Q: Which surface of the target, a CSD domain-containing protein from Micrococcales, does this nanobody cover?

The target: MSASDKPPAADLATITTWLPEESHGVATTDTDRHEVWIFFPMLRGGLRTDQLYVGKRVHLTYEPTPDQDGYKWIGIEVTPLPR

The starting nanobody: QVQLQESGGGLVQAGGSLRLSCAASERTISNYPFGWFRQGPGKEREFAAAIFPGLGRTYYADSVKGRFTISRDNDKNTVYLQMNSLKPDDTAVYYCAAVNLSPRSGYASEGSIWYWGQGTQVTVSS

Predicted starting complex, target first:
Amino acid sequence: MSASDKPPAADLATITTWLPEESHGVATTDTDRHEVWIFFPMLRGGLRTDQLYVGKRVHLTYEPTPDQDGYKWIGIEVTPLPR
Amino acid sequence: QVQLQESGGGLVQAGGSLRLSCAASERTISNYPFGWFRQGPGKEREFAAAIFPGLGRTYYADSVKGRFTISRDNDKNTVYLQMNSLKPDDTAVYYCAAVNLSPRSGYASEGSIWYWGQGTQVTVSS
């Protein structure tokens, strides 16, 4: 079964690191506390880079990605919370 | 430390095509996001394209969508940028870059976590 057959994970998350100069950072998910790398092309739903800061709440979809230090998580789409 | 070497730049007429290559020296490219950035004369470096590990999702700047394609060949440890329908505004030094995805990393105390190549010049004449 290929990786394309798996649905991506989705959760609410909190921005726990944000580097404005490079427009990337980390969001930590609510359910399993996954640390998910995000960067600005993943922003959707009108979300802009200048609206991101440590503590901001977002919704995101994400997937696992292997690296040399074990599993990491990478974002797919980052969106504002519904209102 | 990853070392990246770009090649494939040159002079091309508007409407033409070029393919840039980025060879990585130390690490398999399948484990890292890779990107192409460019810096035109008198401008700041800007994002052009990225390819991610795993499913290989790609992202493009609006200015290059539909004309540029990023891809990778894991057997050759090389990332490519295919550039079609080139315009004079595409004239720039193109940099390959790689990202180490470490949530515990020291990039909060460092500058960029992007590891940069030396750049390759692309010149598009009218």

A: Mainly a hydrophobic stretch formed by the target's Trp37, Phe39, Phe40, Pro41, Met42, Ile74 and Ile76, along with polar residues such as His24 and Glu63. The binder meets it mostly through CDR2 and CDR3. Numbering is sequential along each chain rather than by an antibody scheme. All structures and binding outcomes here are computed, not measured.

Q: What do glycine 54 to proline and leucine 55 to arginine do in CDR2?

A: Predicted affinity increases, making this the best design so far. Gly54 has no lasting contact, whereas proline rests against the target's Glu63 and Thr65. Leu55 only leans on the target's Ala3, Ser4 and Glu63; arginine forms a salt bridge with Glu63 and hydrogen-bonds to the backbone of Ser4 and Lys6. Either mutation could be responsible, and both carry forward.

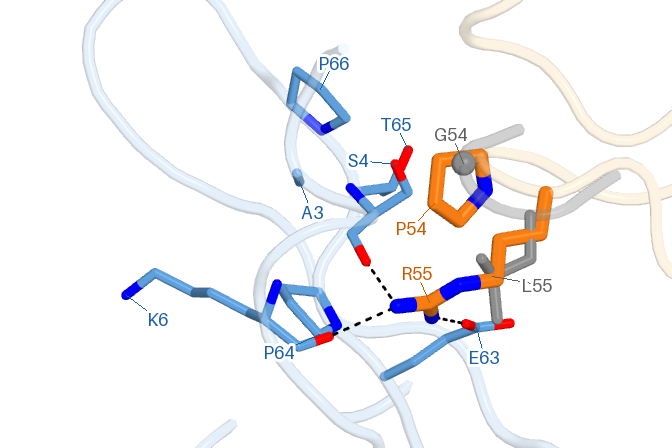
Glycine 54 to proline and leucine 55 to arginine near the target's Ser4, Lys6, Glu63 and Thr65, with old side chains gray, new ones orange and target residues blue. Here and below, any dashes link polar atoms that lie close in one sampled model; the text goes by what most predictions agree on, which may be fewer bonds.

Q: And proline 54 to alanine, with leucine 101 to isoleucine in CDR3?

A: Computed binding goes down sharply. Alanine gives up proline's contacts with the target's Glu63 and Thr65. Isoleucine keeps the target's Trp37 but loses Lys72, including a backbone hydrogen bond. Either loss could matter.

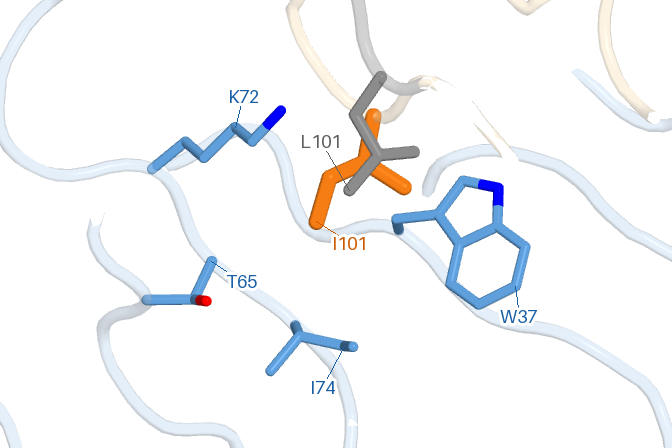
Leucine 101 to isoleucine near the target's Trp37, Lys72 and Ile74.

Q: What about arginine 55 to tyrosine?

A: The mutant is predicted to bind more weakly. Tyrosine lies against the target's Glu63 but makes neither the salt bridge nor the hydrogen bonds to Ser4 and Lys6. This acidic spot seems to suit a positively charged hydrogen-bond donor.

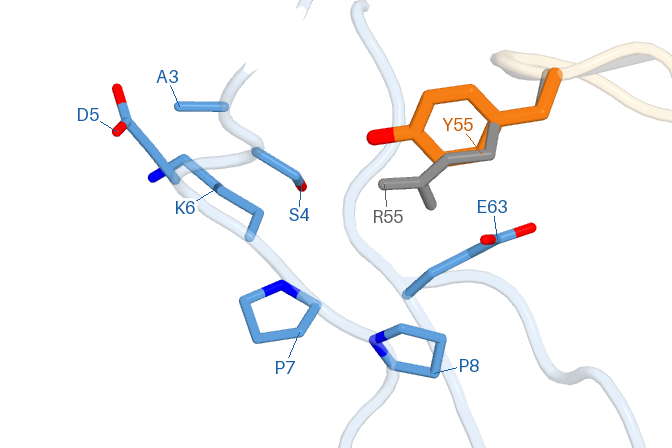
Arginine 55 to tyrosine near the target's Ser4, Lys6 and Glu63.

Q: How does alanine 50 to aspartate, in CDR2, fare?

A: It is expected to hurt badly, and the mutant cannot be placed reliably on the target. Ala50 just grazes the target's Phe39, so a charge beside that ring is a plausible cause, though an uncertain one.

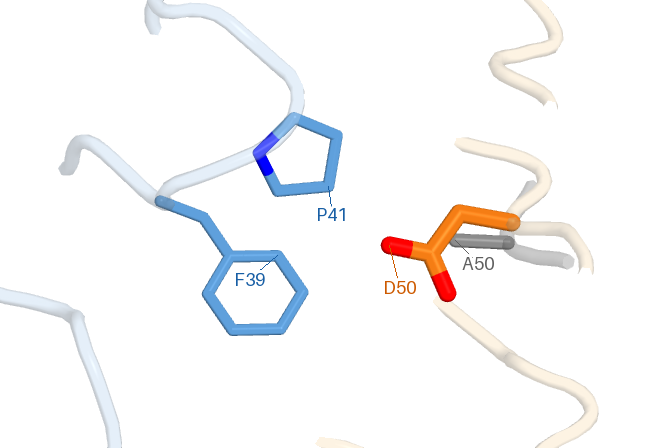
Alanine 50 to aspartate near the target's Phe39 and Pro41.

Q: Suppose arginine 57 to proline in CDR2 comes with tyrosine 107 to leucine in CDR3?

A: Predicted affinity decreases steeply, with no trustworthy binding arrangement. Arg57 normally pairs with the target's Glu63 and touches Ile76, while Tyr107 lies against its Val26, Glu35, Trp37 and Lys72. Proline removes a charge and leucine an aromatic ring, but their effects cannot be separated.

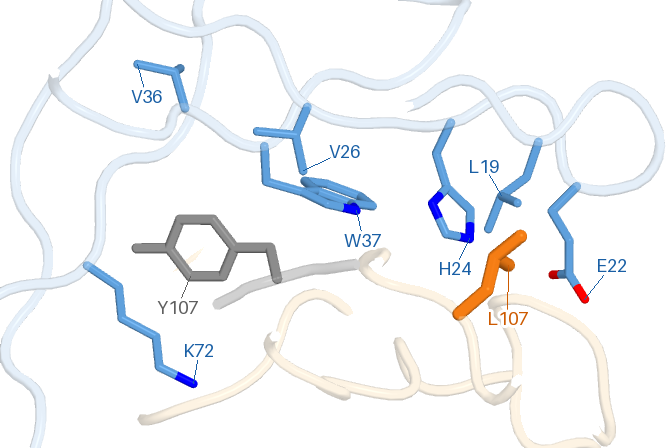
Tyrosine 107 to leucine, with the mutant overlaid on the earlier design's pose, near the target's Val26, Trp37 and Lys72.

Q: What does phenylalanine 52 to tyrosine do in CDR2?

A: Computed binding goes down. Phe52 sits among the target's Trp37, Phe39, Met42 and Ile74, and tyrosine keeps all but Trp37. Its added hydroxyl probably suits these nonpolar surroundings poorly.

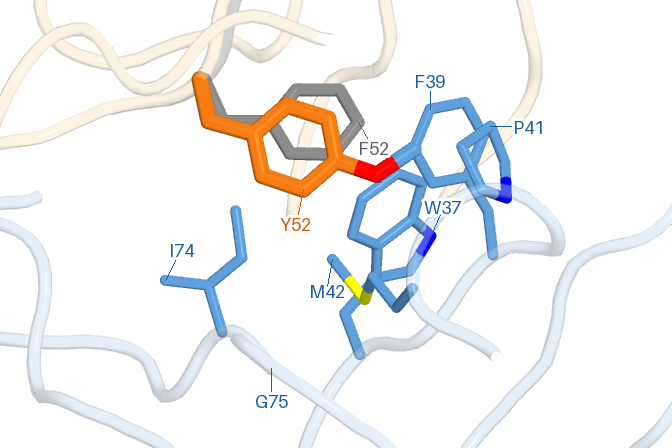
Phenylalanine 52 to tyrosine among the target's Trp37, Phe39, Met42 and Ile74.

Q: And arginine 55 to glycine with tyrosine 107 to aspartate?

A: The pair is predicted to impair binding. Neither new residue holds a contact, so arginine's salt bridge and hydrogen bonds vanish along with tyrosine's packing. The binder's Pro33 also leaves the target's Trp37.

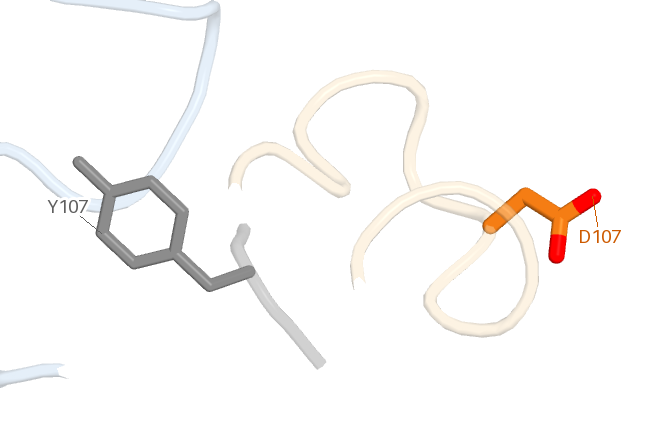
Tyrosine 107 to aspartate, with the old binder overlaid on the new pose and no target residue near enough to draw.

Q: What follows from phenylalanine 52 to tryptophan with proline 53 to phenylalanine?

A: Predicted affinity decreases. Tryptophan reaches the same target residues as Phe52, while position 53 loses its hold on the target's Ile74. The extra bulk may crowd CDR2, though neither mutation can be singled out.

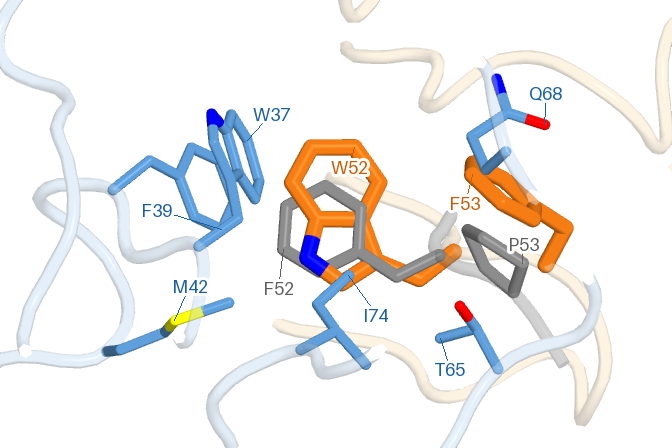
Phenylalanine 52 to tryptophan and proline 53 to phenylalanine near the target's Trp37, Phe39 and Ile74.

Q: What about serine 112 to alanine, in CDR3?

A: This mutant is predicted to bind more tightly and becomes the best design so far. Ser112 makes a backbone hydrogen bond with the target's His24, whereas alanine only brushes His24 and Trp37. The gain may be indirect, since the binder's Trp114 now lies against His24 and hydrogen-bonds to it.

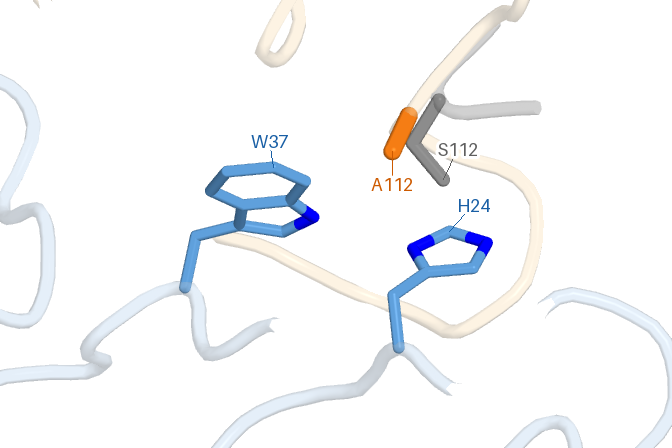
Serine 112 to alanine near the target's His24 and Trp37.

Q: How does tyrosine 59 to aspartate, in CDR2, turn out?

A: It is predicted to impair binding severely. Tyr59 covers the target's Pro41 and Met42 and hydrogen-bonds to the backbone of Ile76. Aspartate trades all that for a salt bridge with the target's Arg44, apparently poor compensation.

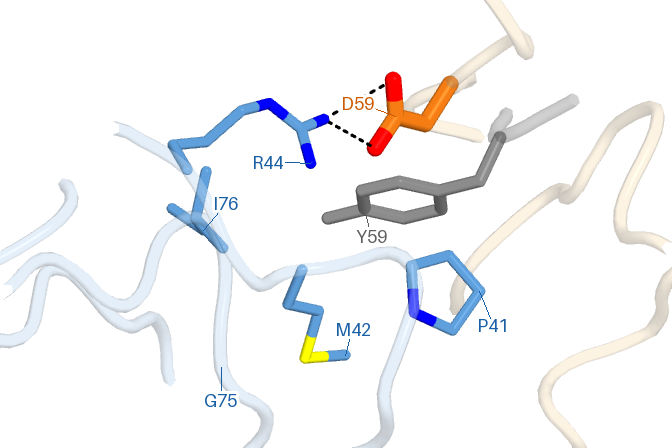
Tyrosine 59 to aspartate near the target's Pro41, Met42, Arg44 and Ile76.

Q: And asparagine 31 to threonine in CDR1, with proline 103 to glycine in CDR3?

A: Computed binding stays about level, and neither is kept. Asn31 only skims the target's Thr65 and Pro66, and threonine makes no lasting contact. Pro103 grazes the target's Asp67; glycine instead gains a backbone hydrogen bond to Lys72 as the binder's Ser102 loses one, perhaps an even exchange.

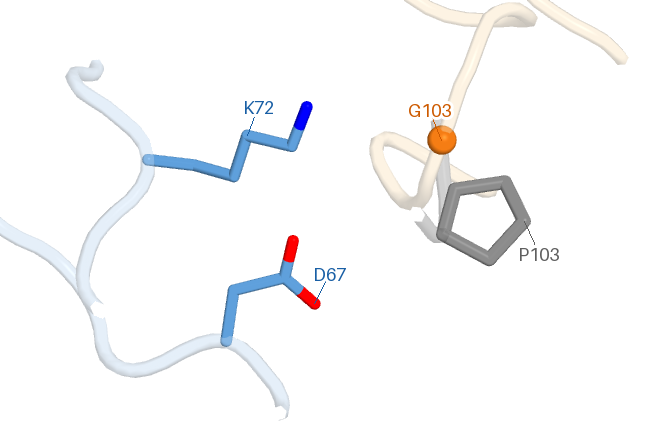
Proline 103 to glycine near the target's Asp67 and Lys72.

Q: What does phenylalanine 52 to tyrosine do with Ala112 in place?

A: It is again expected to hurt. Tyrosine keeps the target's Trp37 this time, so losing that contact cannot explain both results, and the hydroxyl remains the likelier cause. The binder's Trp114 also loses its hydrogen bond to the target's His24.

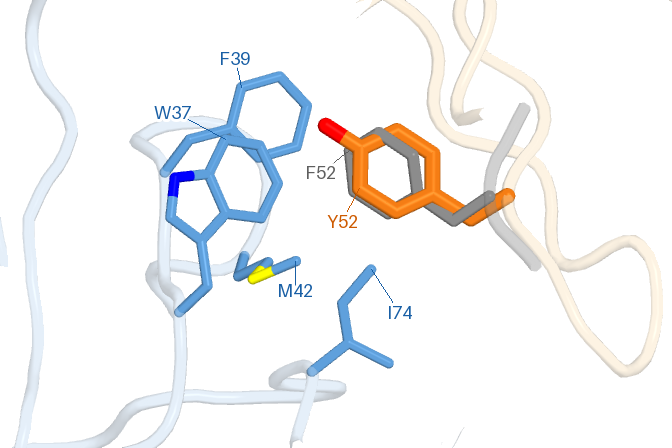
Phenylalanine 52 to tyrosine beside the target's Trp37, Phe39, Met42 and Ile74.

Q: What about proline 54 to glutamine?

A: Predicted affinity decreases. Glutamine hydrogen-bonds to the backbone of the target's Ala3 and touches Ser4 and Pro66, but abandons Glu63 and Thr65. Proline's ring may both fit better there and steady the loop.

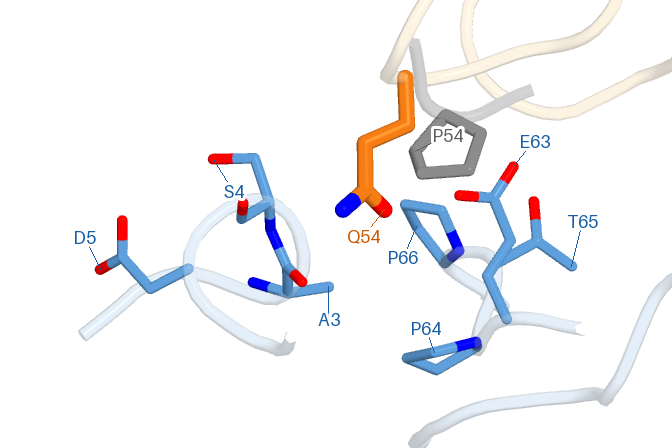
Proline 54 to glutamine near the target's Ala3, Ser4, Glu63 and Thr65.

Q: How does serine 109 to tyrosine, in CDR3, fare?

A: Predicted affinity is essentially unchanged, so serine stays. It has no regular partner, while tyrosine reaches the target's Thr17, Leu19 and Val26. The binder's framework residue Phe47 meanwhile loses the target's Phe39, which might offset the added contact.

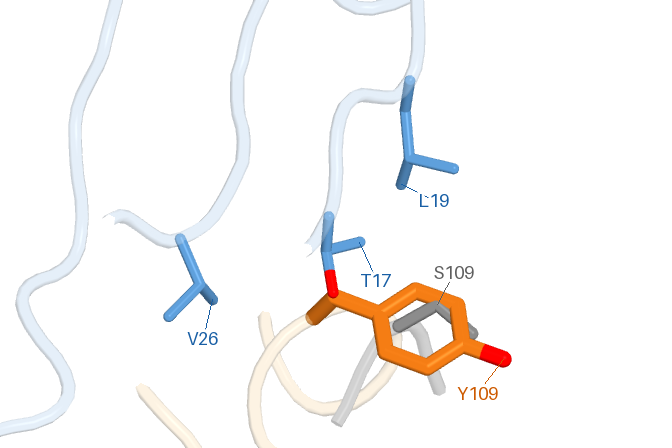
Serine 109 to tyrosine near the target's Thr17, Leu19 and Val26.

Q: And phenylalanine 52 to tryptophan, with glycine 106 to alanine in CDR3?

A: Computed binding goes down a long way. The binder shifts on the target: position 52 exchanges the target's Trp37 for Phe39, and position 106 loses its faint contact with Glu35. Crowding by tryptophan is plausible, but alanine could also disturb CDR3.

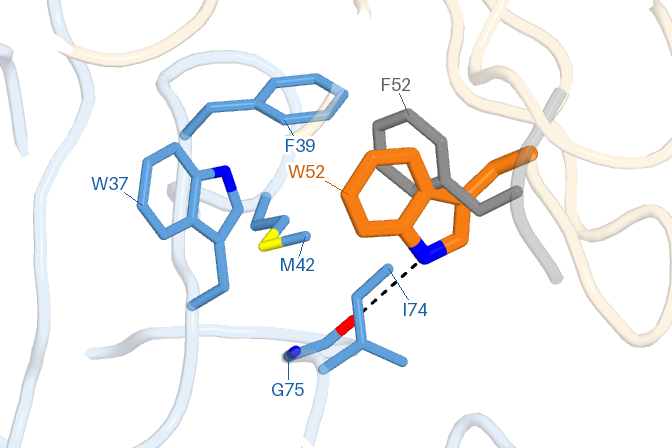
Phenylalanine 52 to tryptophan near the target's Trp37, Phe39, Met42 and Ile74.

Q: What happens with proline 53 to glycine and arginine 55 to glycine?

A: The mutant is predicted to bind more weakly. Position 53 loses the target's Thr65, and position 55 loses its salt bridge and hydrogen bonds. The binder moves, and its Trp114 leaves the target's His24. The glycines may also slacken CDR2.

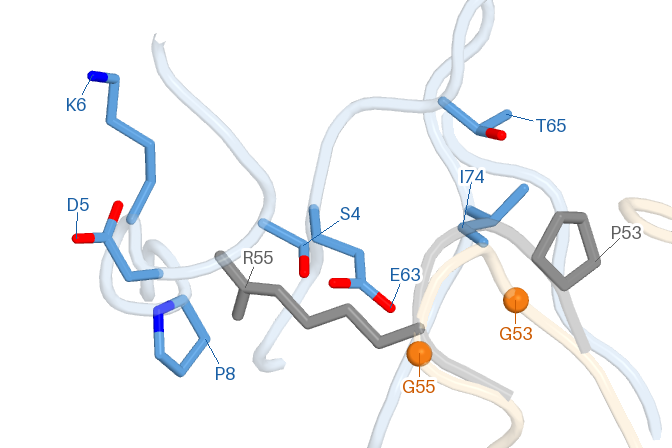
Proline 53 to glycine and arginine 55 to glycine near the target's Ser4, Lys6, Glu63 and Thr65.

Q: What about glycine 111 to valine, in CDR3?

A: Computed binding goes up, giving a new best design so far. Glycine makes no lasting contact, whereas valine settles against the target's Thr17, Leu19, His24, Gly25 and Val26. A compact hydrophobic side chain seems to fit this strand surface well. The binder's Ser102 also switches its hydrogen bonding from the target's Lys72 to Asp67.

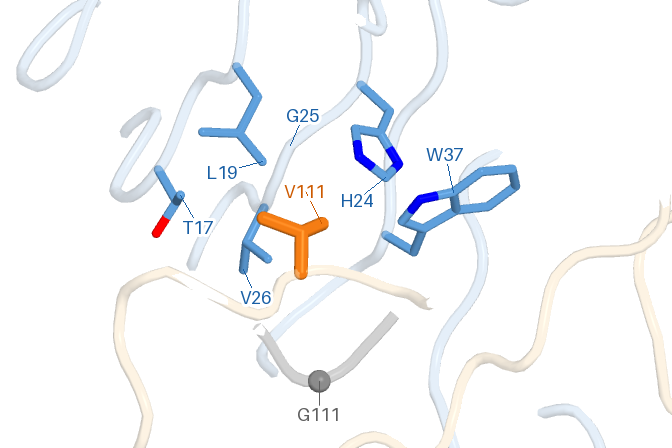
Glycine 111 to valine, with the old binder overlaid on the new pose, near the target's Thr17, Leu19, His24 and Val26.

Q: And phenylalanine 52 to methionine?

A: Predicted affinity holds roughly steady, and phenylalanine stays. Methionine likewise touches the target's Trp37, Phe39, Met42 and Ile74, although the binder's Val111 loses some packing. Nonpolar character and moderate size seem to matter more here than an aromatic ring.

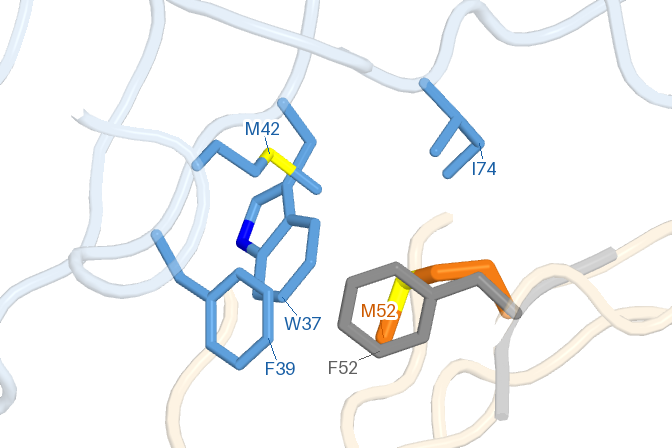
Phenylalanine 52 to methionine among the target's Trp37, Phe39, Met42 and Ile74.

Q: Which design is best overall?

A: The one combining glycine 54 to proline, leucine 55 to arginine, serine 112 to alanine and glycine 111 to valine. It is predicted to bind far more tightly than the starting nanobody, with a confidently modelled interface.

Its sequence: QVQLQESGGGLVQAGGSLRLSCAASERTISNYPFGWFRQGPGKEREFAAAIFPPRGRTYYADSVKGRFTISRDNDKNTVYLQMNSLKPDDTAVYYCAAVNLSPRSGYASEVAIWYWGQGTQVTVSS

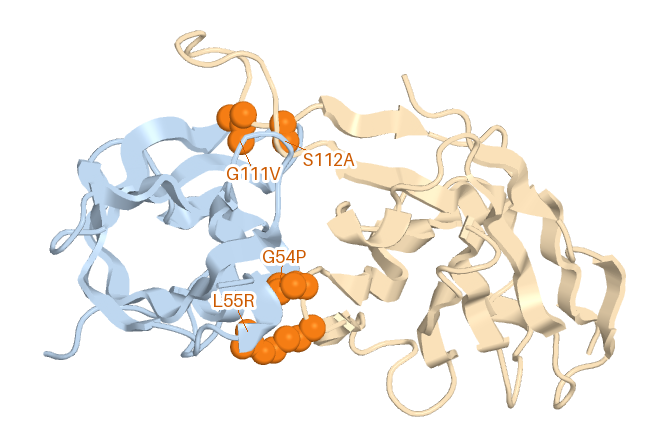
The whole final complex, with the target pale blue, the binder pale orange and side chains that differ from the start as orange spheres.

Q: What does this target want from a binder?

A: The predictions favor phenylalanine or methionine at binder position 52, against the target's Trp37, Phe39, Met42 and Ile74, with the binder's Tyr59 covering the target's Pro41 and Met42. Around the target's Glu63, they favor a rigid proline at 54 and a positive arginine at 55, alongside the binder's original Arg57. In CDR3, they favor valine at 111 on the target's Leu19 and Val26, and a small alanine at 112, with the binder's Trp114 meeting the target's His24.

They disfavor aspartate at binder positions 50 and 59, tyrosine at 52 or 55, and glutamine at 54. Tryptophan at 52 and replacements of the binder's Pro53, Arg57, Leu101 or Tyr107 also look risky, though these appear only alongside other mutations.